The target was a DUF3892 domain-containing protein from Chloroflexota: MGTKKLDGLVEAVRYGPDGDIVAVRMYERRGPTYSDSKIISREELVKRLKKGQTIVAGERKMYLASTFQVRFPIRLAGEKGREKLVTTQETPPPHDQLDGVPVF

The starting binder was a 123-residue nanobody, numbered here sequentially along its chain: QVQLQESGGGLVQAGGSLRLSCAASERTDSILIMGWFRQAPGREREFLAQISWGDGSPYYAESVKDRTTISRDNAKNTVYLEMNNLNADDTGIYFCAAWVRTGRRPPRGYQYWGQGTQVTVSS

Computed backbone of the complex, before any changes:
């Protein structure tokens, strides 16, 4: 059984003035390889998670092709239409909360 | 406890520019984000721009991004706001704010605010 591939890896998060995420900087899987990092809106990130994509927080190892240091999964929590982006908490926080992810 | 001191406000002619400064009293390793807001008479406080203290990445409100620049000087613990092509709608009190890490998780929103500096745009 092969190792399940990550669909994306978030290396940094941008919080907006209301306390929720406005964007993340992440690498995306492109077939057998991964893209350079790019800025993805909150809306697009949520859309990908709802499609069942496996997206984690972590960092890319430079000079080691397609090598990542995975820290924790990124999930949606809470009621449909009011989900929050989280890593560890089962109870939805009042705002998006990716603890331990660097802020940009 | 972060103390913020704005400066650079005053009277500006329409079509002109403003350049505001905000000095922070704390070391940069506790500050995550610094930002600028404004409040015009009779309106709600409006976000203008913020800058990540770590890597200097700016983020702007869509309404002002074409004429606004936020920058920082790490050596002086100071954030700057420049806004060009001012008009009467830009009149208001401009506030500096800081988003500070207080423990293991980022707090929700900006916790510390300066007293504000008045900018008045003459027609």
């Amino acid at each position: 059984m092969g190792t399940k591939k990550l669909d994306g890896l978030v290396e940094a998060v941008r919080y907006g003035p209301d306390g929720d995420i406005v964007a993340v900087r992440m690498y995306e899987r492109r077939g057998p390889t991964y893209s350079d990092s790019k800025i993805i809106s909150r809306e697009e990130l949520v859309k990908r998670l709802k499609k069942g994509q496996t997206i984690v927080a972590g960092e890319r190892k430079m000079y080691l092709a397609s090598t990542f240091q995975v820290r924790f999964p990124i999930r949606l929590a809470g009621e449909k239409g009011r989900e929050k982006l989280v890593t560890t908490q089962e109870t939805p926080p009042p705002h998006d909360q990716l603890d331990g992810v660097p802020v940009f | 406890q972060v103390q913020l001191q704005e400066s650079g406000g005053g009277l500006v002619q329409a079509g002109g520019s403003l350049r505001l400064s905000c000095a922070a009293s704390e070391r940069t390793d506790s500050i995550l984000i610094m930002g600028w807001f404004r409040q015009a008479p009779g309106r709600e406080r409006e976000f203008l721009a913020q800058i990540s203290w770590g890597d200097g990445s700016p983020y702007y409100a869509e309404s002002v991004k074409d004429r606004t620049t936020i920058s920082r000087d790490n050596a002086k613990n100071t954030v700057y706001l420049e806004m060009n092509n001012l008009n009467a709608d830009d009149t208001g009190i401009y506030f500096c704010a800081a988003w500070v890490r207080t423990g293991r998780r980022p707090p929700r929103g900006y916790q510390y605010w300066g007293q504000g500096t008045q900018v008045t745009v003459s027609s």

The site combined target strand residues Arg14, Tyr15 and Val22 with loop residues Pro17, Gly19 and Pro94 and the C-terminal pair Val103 and Phe104. The binder met it with all three complementarity-determining regions (CDRs), while its framework residues Phe37 and Phe47 rested against target Pro17. All structures and binding effects described here were computed rather than measured. Each trial mutated one binder residue in the parent sequence, the best design up to that point.

Owing to the mutation of Tyr59 to Phe in CDR2, the predicted complex weakened sharply. The tyrosine had lain against target Arg14 and Val22, whereas the variant could not be placed reliably on the target. Only a hydroxyl was removed, and it had no identified hydrogen bond to the target, so the contacts did not explain the loss.

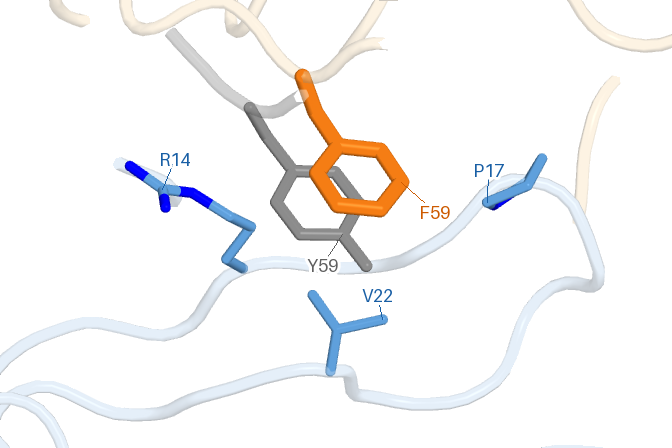
Tyr59 to Phe beside target Arg14, Pro17 and Val22, with the old side chain gray, the new one orange and target residues blue. Throughout, dashed lines are the polar contacts of just the one model drawn; some don't hold up in repeat predictions, and the text doesn't count them.

When Gln50 to Arg was introduced into CDR2, predicted binding declined steeply. The glutamine had formed a hydrogen bond with the backbone of target Tyr15, and the variant had no dependable binding mode. A longer, positively charged side chain probably fitted poorly so near target Arg14.

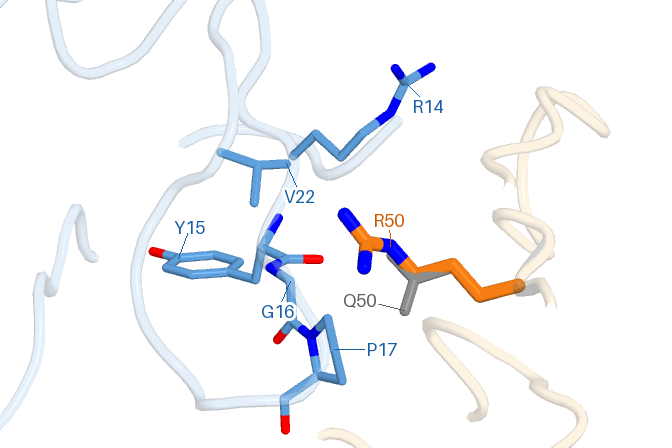
Gln50 to Arg, superposed on the parent's pose, with target Arg14, Tyr15, Gly16, Pro17 and Val22.

In the third trial, Asp55 to Trp in CDR2 made the binder less sticky toward the target, as modelled. The aspartate had contacted target Phe104. The tryptophan kept that contact, spread over target Ala12, Arg25, Pro102 and Val103, and hydrogen-bonded to the Val103 backbone. The broader coverage may not have made up for losing a negative charge near Arg25.

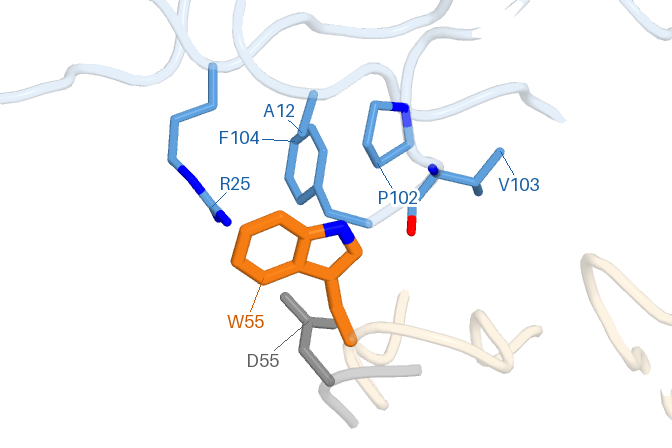
Asp55 to Trp with target Ala12, Arg25, Pro102, Val103 and Phe104.

Tyr110 to Leu, in CDR3, was predicted to be strongly affinity-reducing. The tyrosine had rested on target Pro17, and the leucine variant's position on the target was uncertain. Aromatic faces stack well against proline rings, an arrangement that a branched aliphatic side chain may have failed to reproduce.

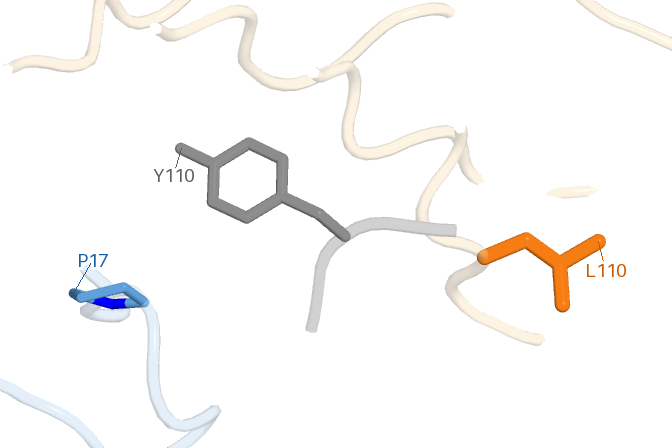
Tyr110 to Leu, superposed on the parent's pose, with target Pro17.

Within the binder, the Asp55 to Thr change greatly decreased predicted affinity. The aspartate's contact with target Phe104 gave way to a complex that could not be modelled with confidence. Threonine lacked both the charge of aspartate and the broad surface of tryptophan, which may explain why it fared worse than either.

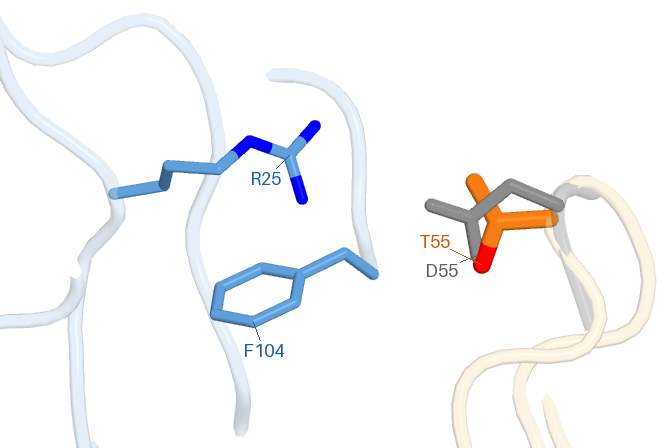
Asp55 to Thr, superposed on the parent's pose, with target Arg25 and Phe104.

With Trp99 changed to Leu in CDR3, the modelled complex became much weaker. The binder's indole had covered target Tyr15 and Gly19, and no reliable arrangement emerged without it. Glycine leaves the backbone exposed to a flat ring, and leucine was probably too small to cover the same surface.

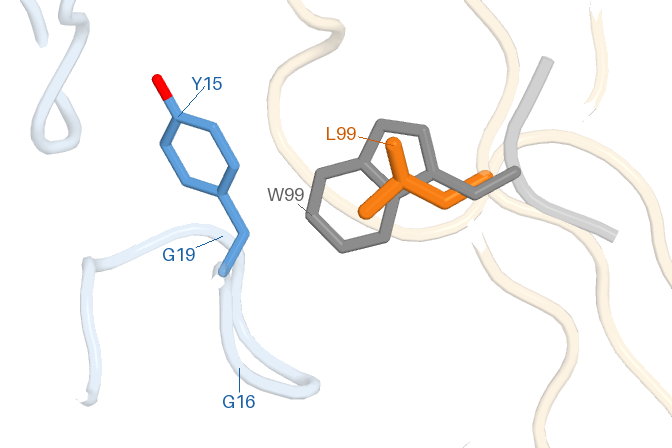
Trp99 to Leu with target Tyr15, Gly16 and Gly19.

When Asp55 to Ser entered the parent sequence, predicted binding fell markedly. As with threonine, the variant lacked a well-defined pose in which to assess the former contact with target Phe104. Together, these trials suggested that a short, neutral hydroxyl side chain could not stand in for the carboxylate.

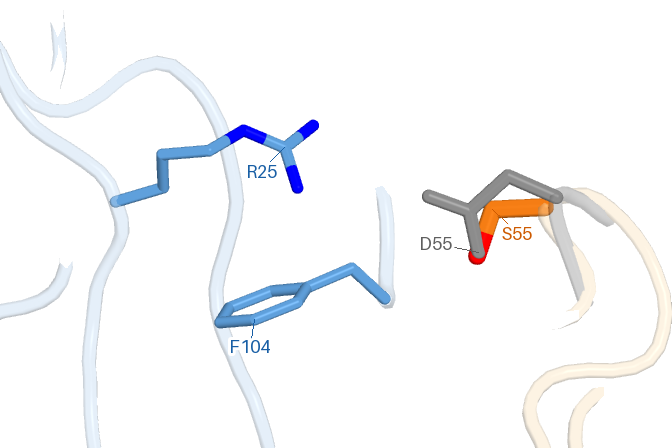
Asp55 to Ser, superposed on the parent's pose, with target Arg25 and Phe104.

Tyr59 to Asp rendered the binder far less sticky in the prediction. Although an acid could in principle pair with target Arg14, no credible complex was obtained. Aspartate was presumably a poor partner for the nonpolar surface of target Val22, which the tyrosine had covered along with Arg14.

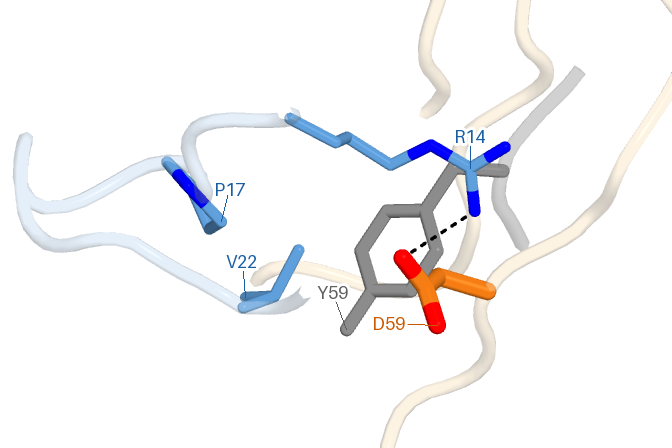
Tyr59 to Asp with target Arg14, Pro17 and Val22.

Ser57 to Gly, in CDR2, was computed to be strongly affinity-reducing. The serine had touched target Phe104, whereas the glycine made no lasting contact with the target. A new hydrogen bond from the backbone of binder Gly56 to target Arg14 did not compensate. Consecutive glycines may also have left the loop too flexible.

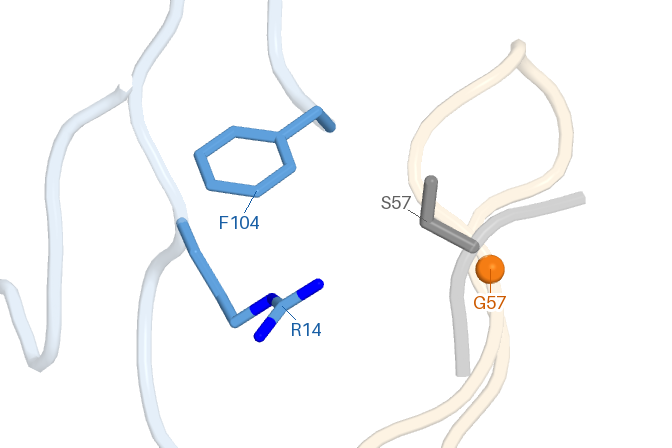
Ser57 to Gly with target Arg14 and Phe104.

In the binder's CDR3, the Arg108 to Ser change increased predicted affinity. The arginine had leaned on target Pro94, while the serine met the neighboring His95. A small, neutral side chain may have fitted more easily against this target loop than a long, charged one. The mutation was carried forward into the parent sequence.

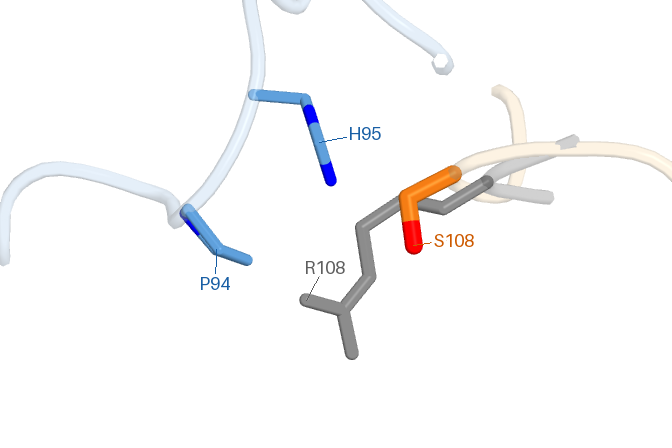
Arg108 to Ser with target Pro94 and His95.

As a result of Ser52 to Tyr in CDR2, the predicted complex weakened greatly. The serine had hydrogen-bonded to the backbone of target Val103 and touched Phe104. The tyrosine instead lay against target Arg14 and bonded to the Tyr15 backbone, and the binder moved. Binder Ile33, Phe37 and Asp55 lost their respective contacts with target Val103, Pro17 and Phe104. Binder Leu32 and Gln50 took up Val103 and Pro17, and Asp55 formed a salt bridge with target Arg14. The ring was probably too large for the original arrangement.

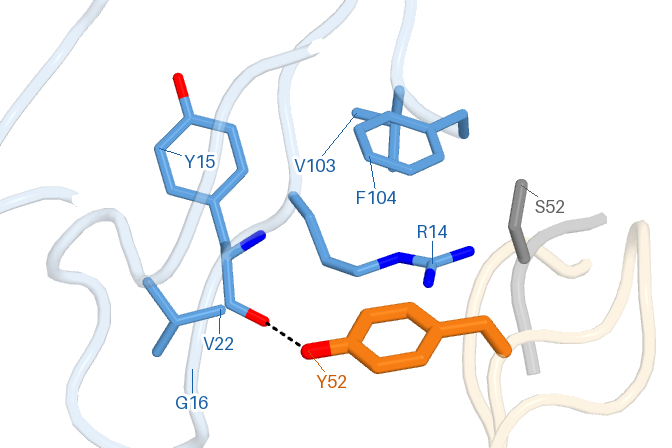
Ser52 to Tyr with target Arg14, Tyr15, Gly16, Val22, Val103 and Phe104.

When Ser52 to Gly was introduced, predicted binding declined. The hydrogen bond to target Val103 disappeared, and the glycine only grazed Phe104. Removing the side chain apparently left the space beside the target's C-terminus underfilled.

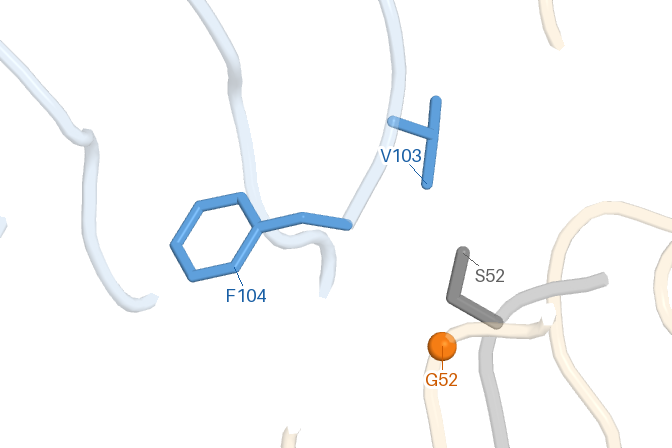
Ser52 to Gly with target Val103 and Phe104.

Ser52 to Phe left the binder much less sticky, by computation. The ring contacted target Arg14 in place of Val103 and Phe104, and the binder was again displaced, with the same losses at its Ile33, Phe37 and Asp55. Binder Leu32 reached target Val103, Tyr59 reached target Pro17, and Asp55 paired with target Arg14. The resemblance to the tyrosine variant implicated ring bulk rather than the hydroxyl.

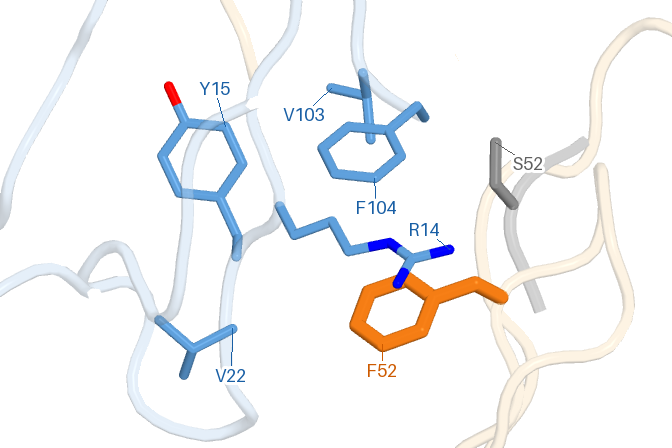
Ser52 to Phe with target Arg14, Tyr15, Val22, Val103 and Phe104.

Ser52 to Ile was classed as strongly affinity-reducing in the prediction. No trustworthy pose replaced the one in which serine met target Val103 and Phe104. Although those neighbors were hydrophobic, the space beside them seemed too tight for a branched side chain.

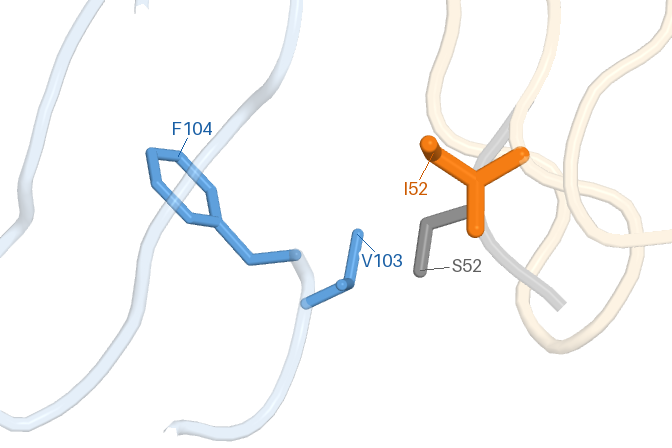
Ser52 to Ile with target Val103 and Phe104.

Within the binder, the Asp55 to Glu change raised expected affinity. In the parent sequence, which now carried Ser108, Asp55 formed a salt bridge with target Arg25 and touched Phe104. Glutamate preserved both interactions, although binder Ser52 lost its hydrogen bond to the target Val103 backbone. The extra methylene may have let the carboxylate reach Arg25 more comfortably. Glu55 was retained.

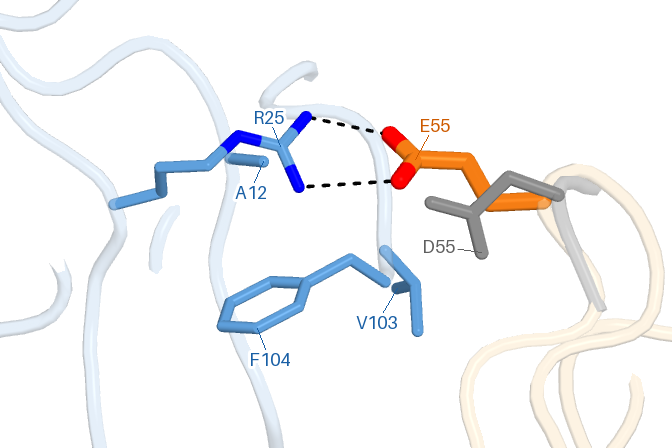
Asp55 to Glu with target Ala12, Arg25, Val103 and Phe104.

Owing to Pro107 to Ala in CDR3, the predicted complex strengthened. Neither residue made a persistent contact with the target, so the effect appeared indirect. Binder Leu32 gained a contact with target Val103, binder Trp99 with target Gly16, and binder Arg104 with target Gly100, while binder Tyr110 left target Pro17. Releasing the proline's backbone constraint may have allowed CDR3 to settle differently. Ala107 joined the parent sequence.

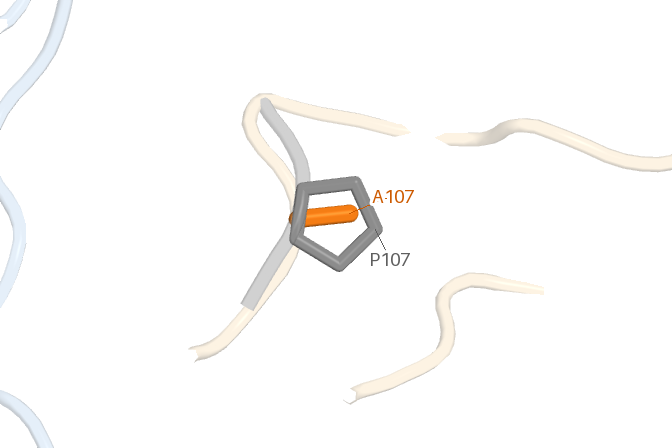
Pro107 to Ala, with no target residue close enough to be drawn.

When Ser52 to Lys was placed in this parent sequence, predicted binding dropped steeply. The serine had remained nestled against target Val103 and Phe104, but the lysine variant could not be positioned with any certainty. Its length probably crowded the site, and its charge may have been unwelcome near target Arg14.

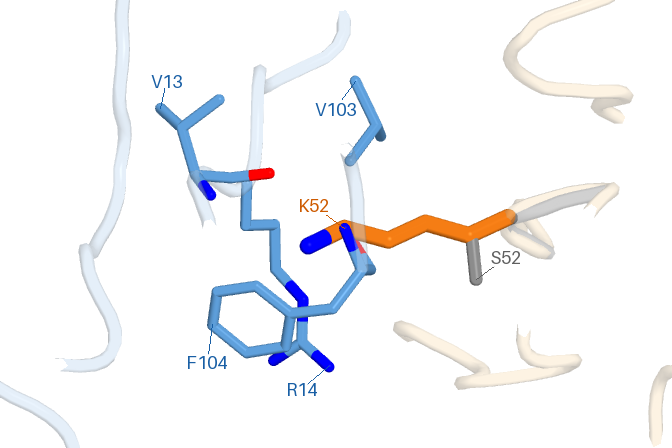
Ser52 to Lys, superposed on the parent's pose, with target Val13, Arg14, Val103 and Phe104.

Ser52 to Tyr, repeated with Glu55 and Ala107 present, made the modelled binder less sticky. The tyrosine gave up target Val103, contacted Arg14, Tyr15 and Phe104, and bonded to the Tyr15 backbone. Binder Ser57 traded target Phe104 for a hydrogen bond to Arg14, Tyr59 moved from target Arg14 to Pro17, and Ile33 lost target Val103. The penalty was milder than before, but the ring still appeared to unsettle its neighbors.

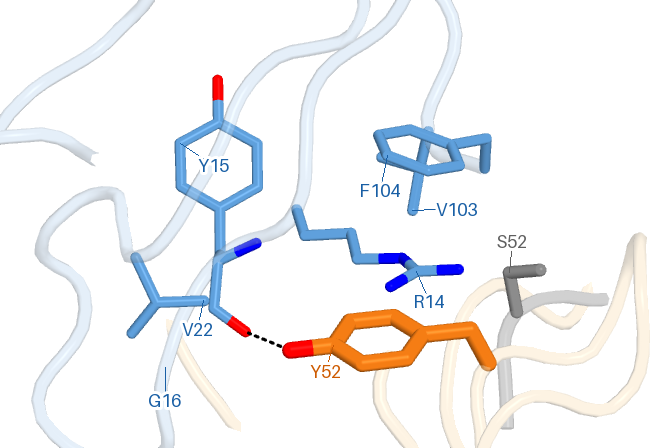
Ser52 to Tyr in the updated parent, with target Arg14, Tyr15, Gly16, Val22, Val103 and Phe104.

Tyr59 to Leu was predicted to be roughly affinity-neutral. In place of the tyrosine's contacts with target Arg14 and Val22, leucine only brushed Tyr15, Gly16, Pro17 and Val22. Neither a ring nor a hydroxyl was therefore indispensable in this parent. The contacts did not explain why leucine was tolerated when phenylalanine was not, although the two were tested in different parents. Tyr59 was kept.

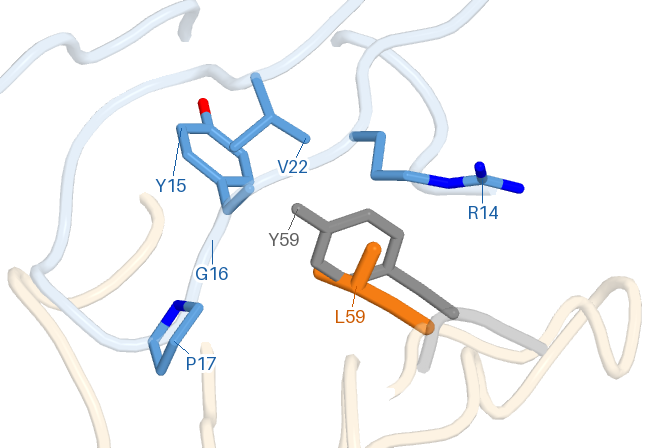
Tyr59 to Leu with target Arg14, Tyr15, Gly16, Pro17 and Val22.

The best design overall combined Asp55 to Glu, Pro107 to Ala and Arg108 to Ser, and its predicted binding was far better than that of the starting binder: QVQLQESGGGLVQAGGSLRLSCAASERTDSILIMGWFRQAPGREREFLAQISWGEGSPYYAESVKDRTTISRDNAKNTVYLEMNNLNADDTGIYFCAAWVRTGRRPASGYQYWGQGTQVTVSS

Its interface was modelled with confidence. The backbone of binder Pro58 hydrogen-bonded to target Arg14. In CDR3, Arg104 formed a backbone-to-backbone hydrogen bond with target Gly100, Arg105 contacted target Gln97 and formed a salt bridge with target Asp99, and Pro106 lay against target Tyr15, Gln97 and Asp99.

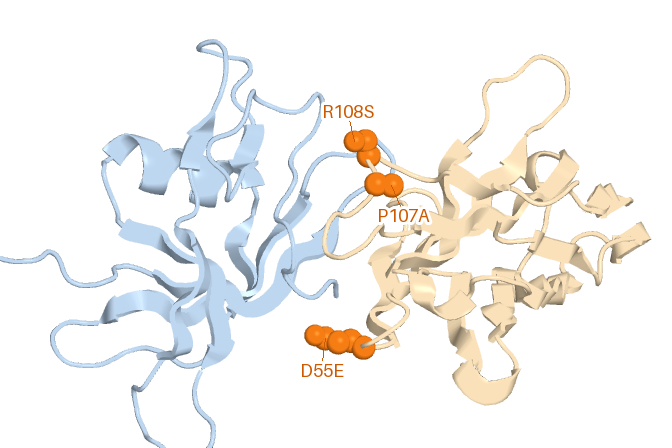
The whole final complex, with the target pale blue, the binder pale orange and side chains that differ from the start as orange spheres.

For this target, the predictions favored an acid at binder position 55, preferably glutamate, to pair with target Arg25, and small serines at 52 and 57 against the target's C-terminus. They favored Gln50 for bonding to the target Tyr15 backbone and the broad ring of Trp99 over target Tyr15, Gly16 and Gly19. Position 59, near target Val22, accepted tyrosine or, in the last parent, leucine. In CDR3, alanine at 107 and serine at 108 were preferred to proline and arginine. Binder Leu32 and Ile33 covered target Val103, and Phe37 and Phe47 covered target Pro17, but these positions were not varied.

The predictions disfavored larger side chains at binder position 52, glycine at 52 or 57, arginine at 50, neutral replacements at 55, and phenylalanine or aspartate at 59. Leucine was disfavored at 99 and also at 110, although the latter was tested only while Tyr110 still touched target Pro17. Additional contacts alone did not ensure better predicted binding, particularly when they came at the cost of a complementary charge or displaced the binder.